# Minibinder variants against a DUF3848 domain

The target is a DUF3848 domain-containing protein from the Terrabacteria group.

Target sequence: MDDLNIKFQEKIKDNYKKYLDDLMSKEKEELINLSEEISAVRQIYKALKSGVPMENHQLEYLLKFKQPLMVLHDQCLIMENDLSYALETLINDICDKKDIEQDYPMEDDLMEPKHEGVRMC

Starting minibinder: SLSKEEKVAYLKEQFPGQRAEMAAEGLSEDDFQGMRRFLYFHVEKISVEEVPAIMEEQKRLILERLARAQ

Predicted complex (target, then binder):
Amino acid sequence: MDDLNIKFQEKIKDNYKKYLDDLMSKEKEELINLSEEISAVRQIYKALKSGVPMENHQLEYLLKFKQPLMVLHDQCLIMENDLSYALETLINDICDKKDIEQDYPMEDDLMEPKHEGVRMC
Amino acid sequence: SLSKEEKVAYLKEQFPGQRAEMAAEGLSEDDFQGMRRFLYFHVEKISVEEVPAIMEEQKRLILERLARAQ
């Protein structure tokens, strides 16, 4: 049993469900304009669901983002168009560089101290 | 005339200000991320001169959706 991989799979499933739910509030014309984006998000979700090799430290890092599915989608778009090659290389690059944390919501980025002494500075 | 990489760099310079502006207007982080995703998806086909108008149109669509939900 790999708790990190299970947690990651549950999280990307939740990210995908939220993405689809948000689409339901959009107008028909807007959905048509998003059709290629929707296909790309779906392709990345399917690739991650079927399994991309990841080490535990990569899973731990990606789980720090609130929406790792959407992070990976965005980064794939700005890097290259080859989805399958891009994902493994992209995950390695993201987890090695750690230079996009300020660009995305992190699980602990909204946490407030519960008592004095919590590092805020 | 700019490369994809140069347009991405331009967008990355614009996003912190846009994120802050949208938050000040009461829009969610998800709304900002949706706007960013739209711009990244179309980055090869847009010019940097179009970006302000695209950002305003995307924000207008979000505000209209929120107004309907009330």
């Amino acid at each position: 049993m790999d708790d990190l991989n299970i947690k990651f799979q549950e999280k990307i499933k939740d990210n995908y469900k939220k993405y689809l739910d948000d689409l339901m509030s959009k107008e028909k014309e807007e959905l048509i304009n998003l059709s290629e984006e929707i296909s790309a998000v779906r392709q990345i979700y399917k690739a991650l669901k079927s399994g991309v090799p990841m080490e535990n430290h990569q899973l731990e890092y990606l789980l720090k983002f609130k929406q790792p599915l959407m992070v990976l989608h965005d980064q794939c778009l700005i890097m290259e168009n080859d989805l399958s090659y891009a994902l493994e290389t992209l995950i390695n690059d993201i987890c090695d560089k750690k230079d996009i944390e300020q660009d995305y919501p992190m699980e602990d980025d909204l946490m407030e101290p519960k008592h004095e002494g919590v590092r805020m500075c | 005339s700019l490369s994809k990489e140069e347009k991405v760099a331009y967008l990355k310079e614009q996003f912190p200000g846009q994120r802050a502006e949208m938050a000040a207007e009461g829009l969610s982080e998800d709304d900002f991320q949706g706007m960013r995703r739209f711009l990244y998806f179309h980055v090869e086909k847009i010019s940097v001169e179009e970006v302000p108008a695209i950002m305003e149109e995307q924000k207008r669509l979000i505000l209209e959706r929120l107004a309907r939900a009330q």

Every gain, loss or lack of change described here, like every structure, is computed rather than measured.

## Helix 1 beside the target's Q102

The first design carries R19V, in helix 1 of the binder, where the arginine hydrogen-bonds to the backbone of the target's Q102. It ranks about level with the starting design, which remains the incumbent, the best design so far. V19 makes no lasting contact with the target, while the binder's K4 gains a hydrogen bond to the backbone of target E80. The bond from R19 appears dispensable here, or the new one offsets its loss.

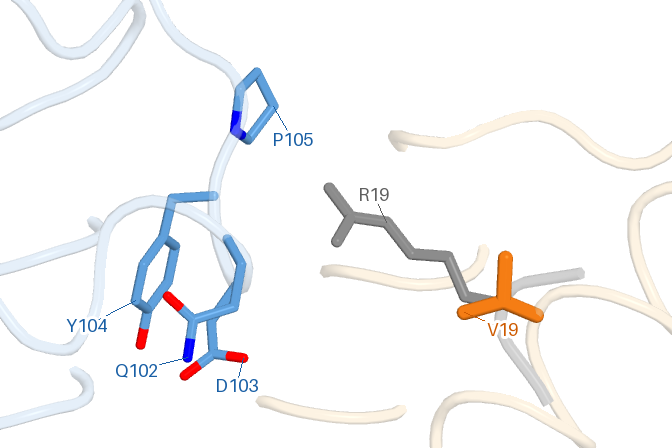
R19V near target residues Q102, D103, Y104 and P105, with the old side chain in gray, the new one in orange and the target's residues in blue. Throughout, dashed lines are the polar contacts of just the one model drawn; the description keeps to bonds found in a majority of the models.

## Helices 2 and 3 along the target's S25 to A40

F38W enlarges a helix 2 residue that only grazes the target's L34 and E37. This design ranks lower than the incumbent. It cannot be placed reliably on the target, so its contacts are unknown, but the double ring of tryptophan may be too bulky for the site.

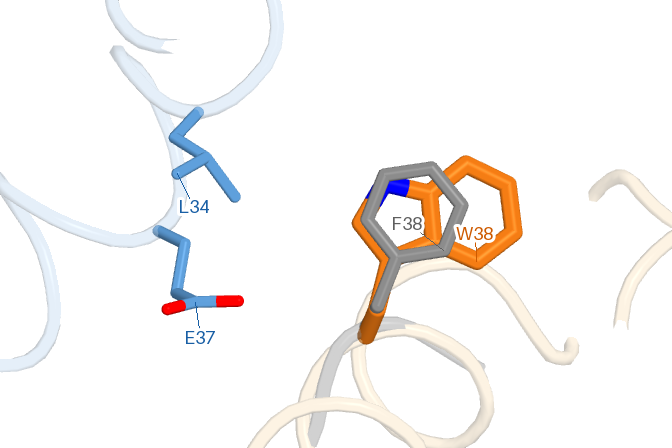
F38W beside the target's L34 and E37.

F38H puts a smaller, polar ring in the same spot next to target L34 and E37. The mutation is predicted to improve binding, and the design becomes the incumbent. H38 rests against E37 and hydrogen-bonds to it, and the binder's H42 gains a hydrogen bond to the same glutamate. Meanwhile, the binder's R37 gives up its salt bridge and packing with E37, along with its contact with target M70. A compact hydrogen-bond donor probably suits this carboxylate better than a nonpolar ring does.

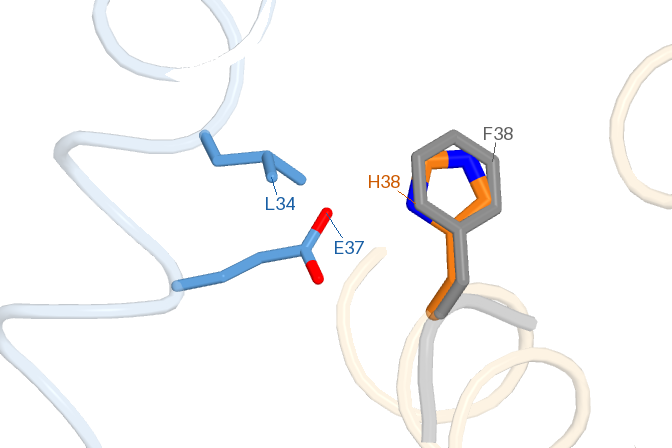
F38H with target residues L34 and E37.

One turn along helix 2, F41L replaces a ring that lies against the target's E36, E37, A40 and L77. The result is expected to be a much weaker binder. No dependable model of the complex emerges. Leucine is still hydrophobic, but it may lack the reach and flat face needed to span these residues.

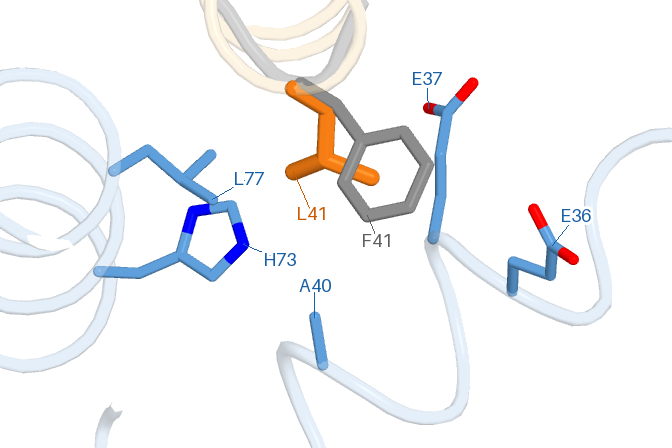
F41L, laid onto the earlier design's pose, with the target's E36, E37, A40, H73 and L77.

In helix 3, R65Q changes an arginine that touches the target's S25 and K26 and forms a salt bridge with its E30, although it also sits close to the positive charge of K26. The design ranks far lower. Its position on the target is uncertain, but the result suggests that the salt bridge and packing are worth more than relief from the repulsion.

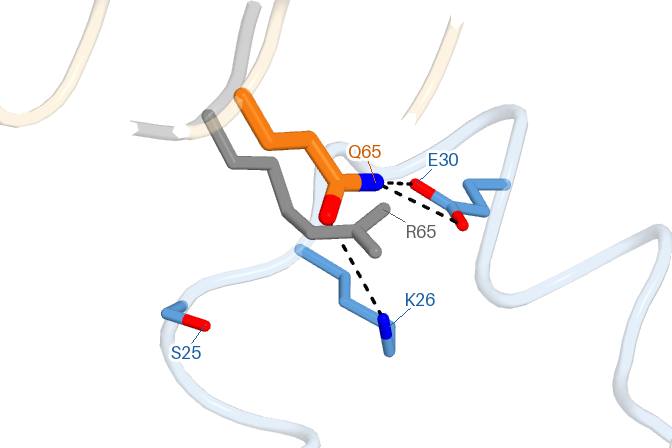
R65Q near the target's S25, K26 and E30.

F41Y adds a hydroxyl to the binder ring that contacts target E36, E37, A40 and L77. This mutation is predicted to impair binding severely. With no trustworthy placement to inspect, one plausible reading is that the hydroxyl crowds the site or is buried without a partner.

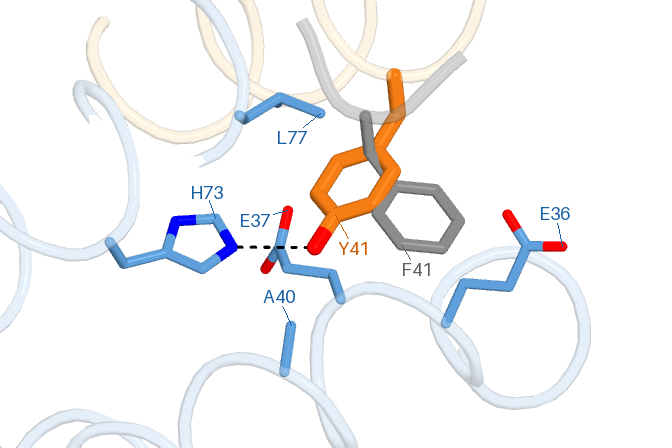
F41Y among target residues E36, E37, A40, H73 and L77.

H38Y exchanges the binder histidine that hydrogen-bonds to target E37 for a tyrosine. The design falls far below the incumbent in rank, and its contacts cannot be assigned. Tyrosine can also donate a hydrogen bond, but from farther out on a larger ring. Taken with the tryptophan result, this suggests that position 38 needs compactness as well as polarity.

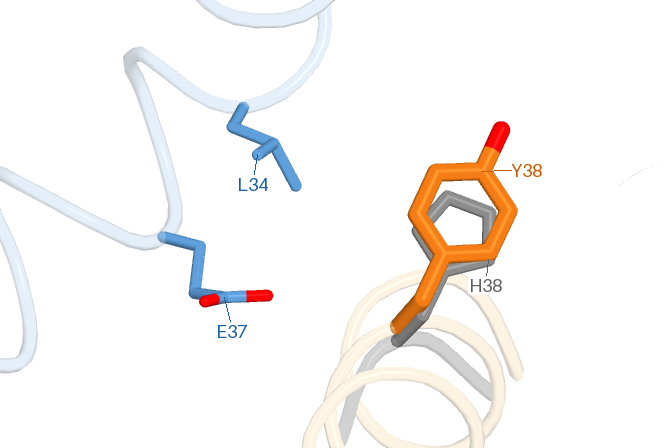
H38Y next to the target's L34 and E37.

## The target-facing side of helix 2

The binder's R36 forms a salt bridge with target D74, hydrogen-bonds to the backbone of D103 and leans on Y104. R36N substitutes a short, neutral amide. A much weaker binder is expected. The model settles on no clear arrangement, and asparagine may simply be too short and polar to cover Y104.

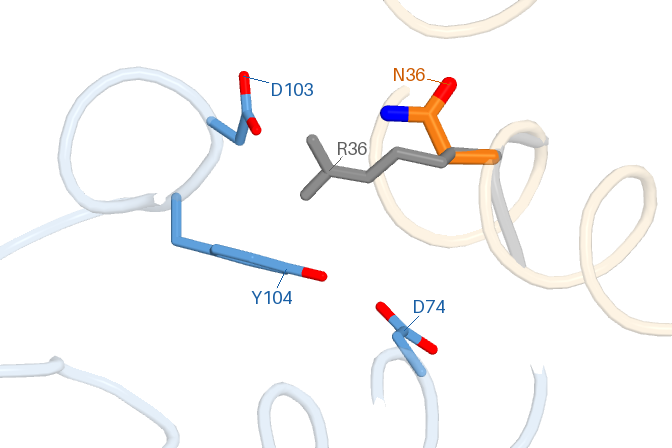
R36N with the target's D74, D103 and Y104.

F41R places a positive charge where the binder's phenyl ring meets the acidic E36 and E37 of the target, as well as its A40 and L77. It ranks far lower, with no reliable bound structure. Nearby acids do not guarantee a good site for arginine. Together, the leucine, tyrosine and arginine designs point to a preference for a flat, wholly nonpolar ring.

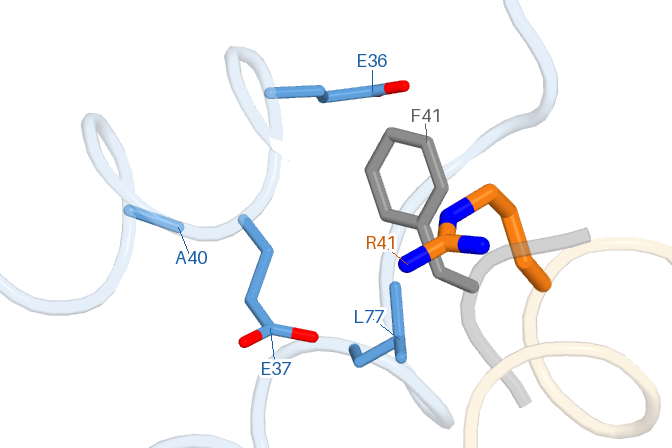
F41R beside target residues E36, E37, A40 and L77.

Q33F puts an aromatic ring in place of a binder glutamine that rests on the target's P105. The prediction is that it greatly impairs binding. How this design would sit is unresolved. Aromatic rings often stack well on proline, but this site may be too tight or too polar for one.

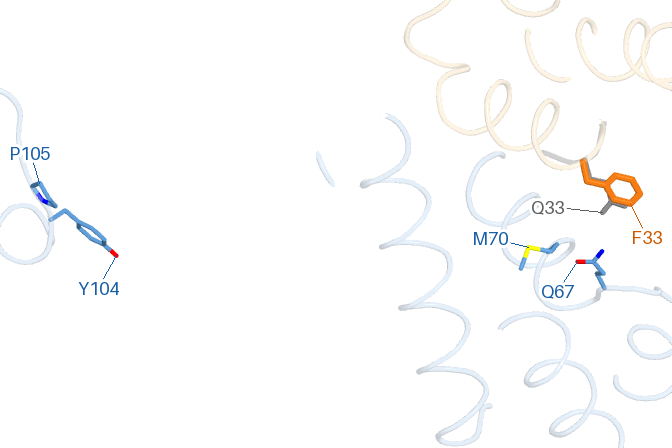
Q33F near the target's Q67, M70, Y104 and P105.

R36Q replaces the binder arginine that contacts target D74, D103 and Y104 with an amide one carbon longer than asparagine. This design ranks far lower than the incumbent and cannot be positioned with any certainty. Extra length apparently does not suffice when the side chain ends in an amide.

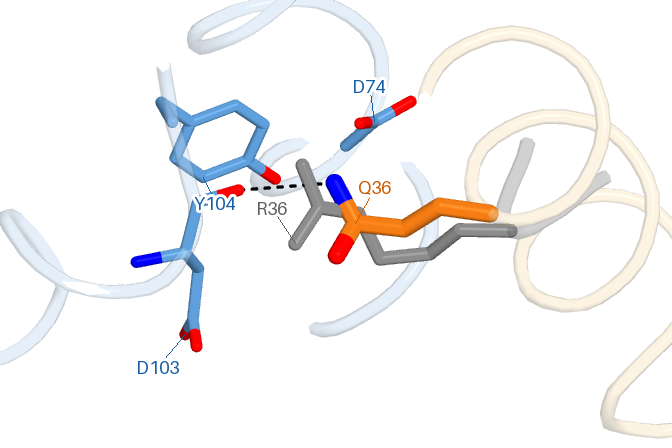
R36Q alongside target residues D74, D103 and Y104.

R36M swaps the same arginine, with its links to target D74, D103 and Y104, for a flexible nonpolar chain. The design is expected to be a stronger binder and becomes the incumbent, now carrying F38H and R36M. M36 keeps only the contact with Y104. The binder's R19 and Q33 gain hydrogen bonds to the backbone of target D103, and its R37 touches target M70 again while leaving Y19. Binder Y40 loses contact with target L77, and binder R68 loses a hydrogen bond to the backbone of target S25.

Methionine gives up the salt bridge too, so lost charge alone cannot explain the two amide results. More likely, position 36 needs a nonpolar stretch against Y104, which both methionine and the stem of arginine supply.

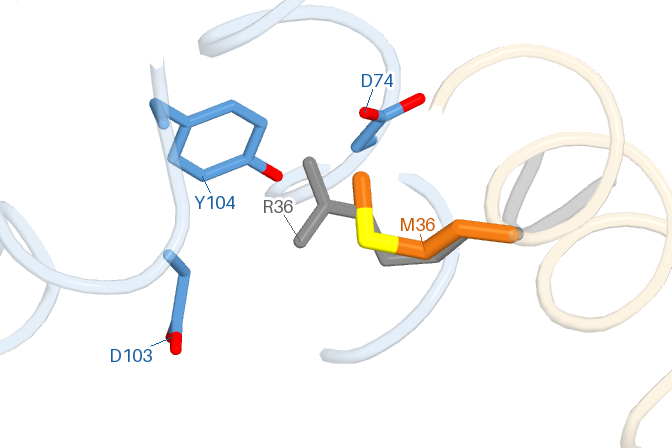
R36M with the target's D74, D103 and Y104.

## Along the target's M70 to E80

E5K reverses the charge of a helix 1 residue that has no persistent contact with the target. The design ranks higher and takes over as the incumbent, keeping F38H and R36M. K5 lies against the target's E80 and forms a salt bridge with it. The likely benefit is that a long, positive side chain now stands where an acid faced an acidic part of the target.

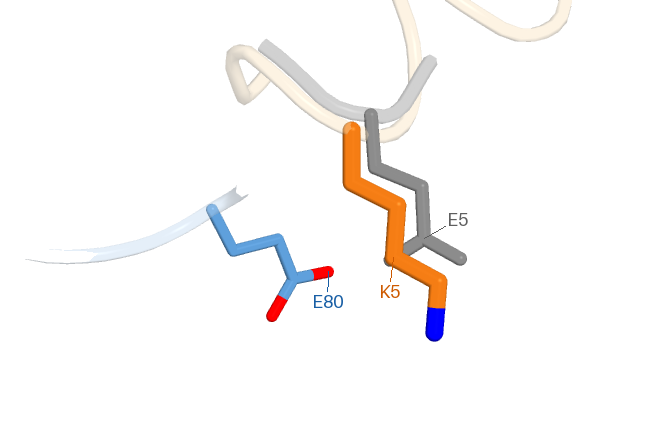
E5K beside the target's E80.

In the incumbent, the binder's R37 lies across target M70, H73 and D74 and makes a salt bridge with D74. R37V replaces it with a short, branched residue. Binding is predicted to be greatly impaired, and the complex has no well-defined geometry. Valine has neither the reach nor the charge for those contacts and is less at home in a helix, any of which could contribute.

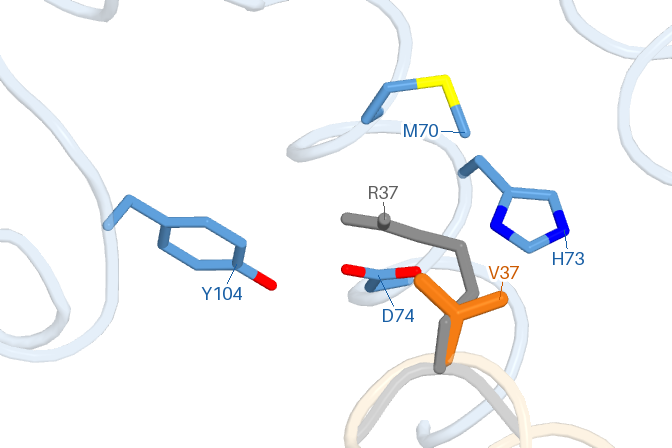
R37V, laid onto the earlier design's pose, with target residues M70, H73, D74 and Y104.

Y40F removes the hydroxyl from a helix 2 tyrosine that sits against the target's D74 and I78. The design ranks lower, so the tyrosine stays. F40 touches the same residues, while the binder's R19 loses its hydrogen bond to the backbone of target Q102. Since R19V removes that bond with little effect in the starting design, the contacts do not clearly explain the drop.

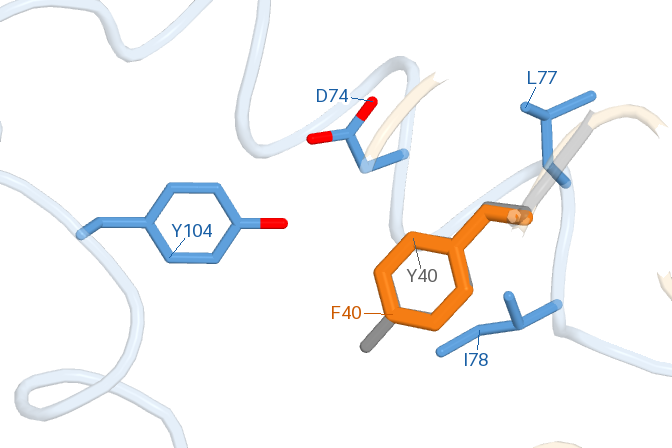
Y40F near the target's D74, L77, I78 and Y104.

## Helix 3 away from the contact surface

I62A trims a helix 3 residue that makes no sustained contact with the target. The mutation is predicted to improve binding and is carried forward. A62 does not engage the target either, so contacts offer no explanation. A change in how the binder's own helices fit together is one possibility.

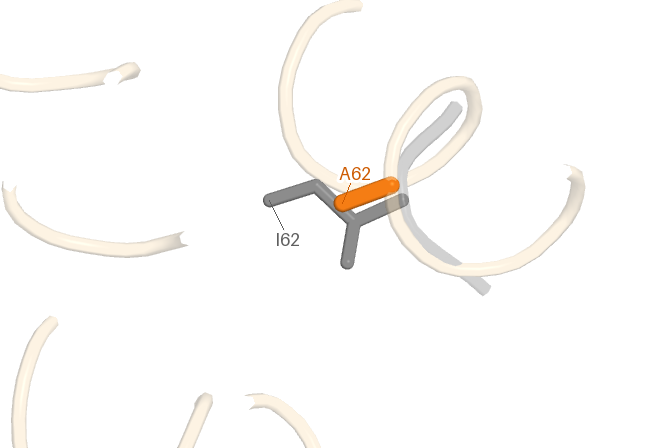
I62A, with no target residue close enough to be drawn.

## The interface as a whole

The best design overall combines E5K, R36M, F38H and I62A. It ranks far higher than the starting design, and its interface is predicted with confidence.

Final minibinder: SLSKKEKVAYLKEQFPGQRAEMAAEGLSEDDFQGMMRHLYFHVEKISVEEVPAIMEEQKRLALERLARAQ

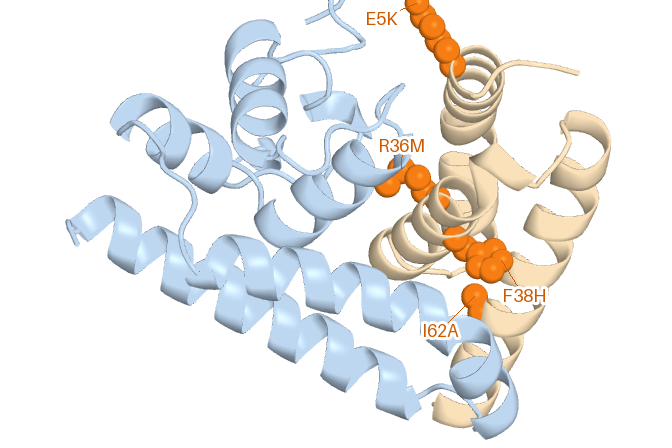
The final complex, with the target in pale blue, the binder in pale orange and the side chains that differ from the start as orange spheres.

The predictions favor a binder whose helix 2 carries the interface. They call for phenylalanine at 41 against target E36, E37, A40 and L77, and a compact hydrogen-bond donor, histidine, at 38 facing E37. They also favor a long nonpolar chain at 36 on target Y104, arginine at 37 paired with D74, tyrosine at 40 over D74 and I78, and glutamine at 33 beside D103 and P105.

On the flanking helices, the predictions favor positive side chains that reach target acids, with K5 at E80 and R65 at E30. Alanine is preferred to isoleucine at binder position 62, for reasons the contacts do not show.

The binder substitutions predicted to be worth avoiding are large rings at 38, amides at 36, phenylalanine at 33 or 40, leucine, tyrosine or arginine at 41, and shorter, neutral replacements for the arginines at 37 and 65.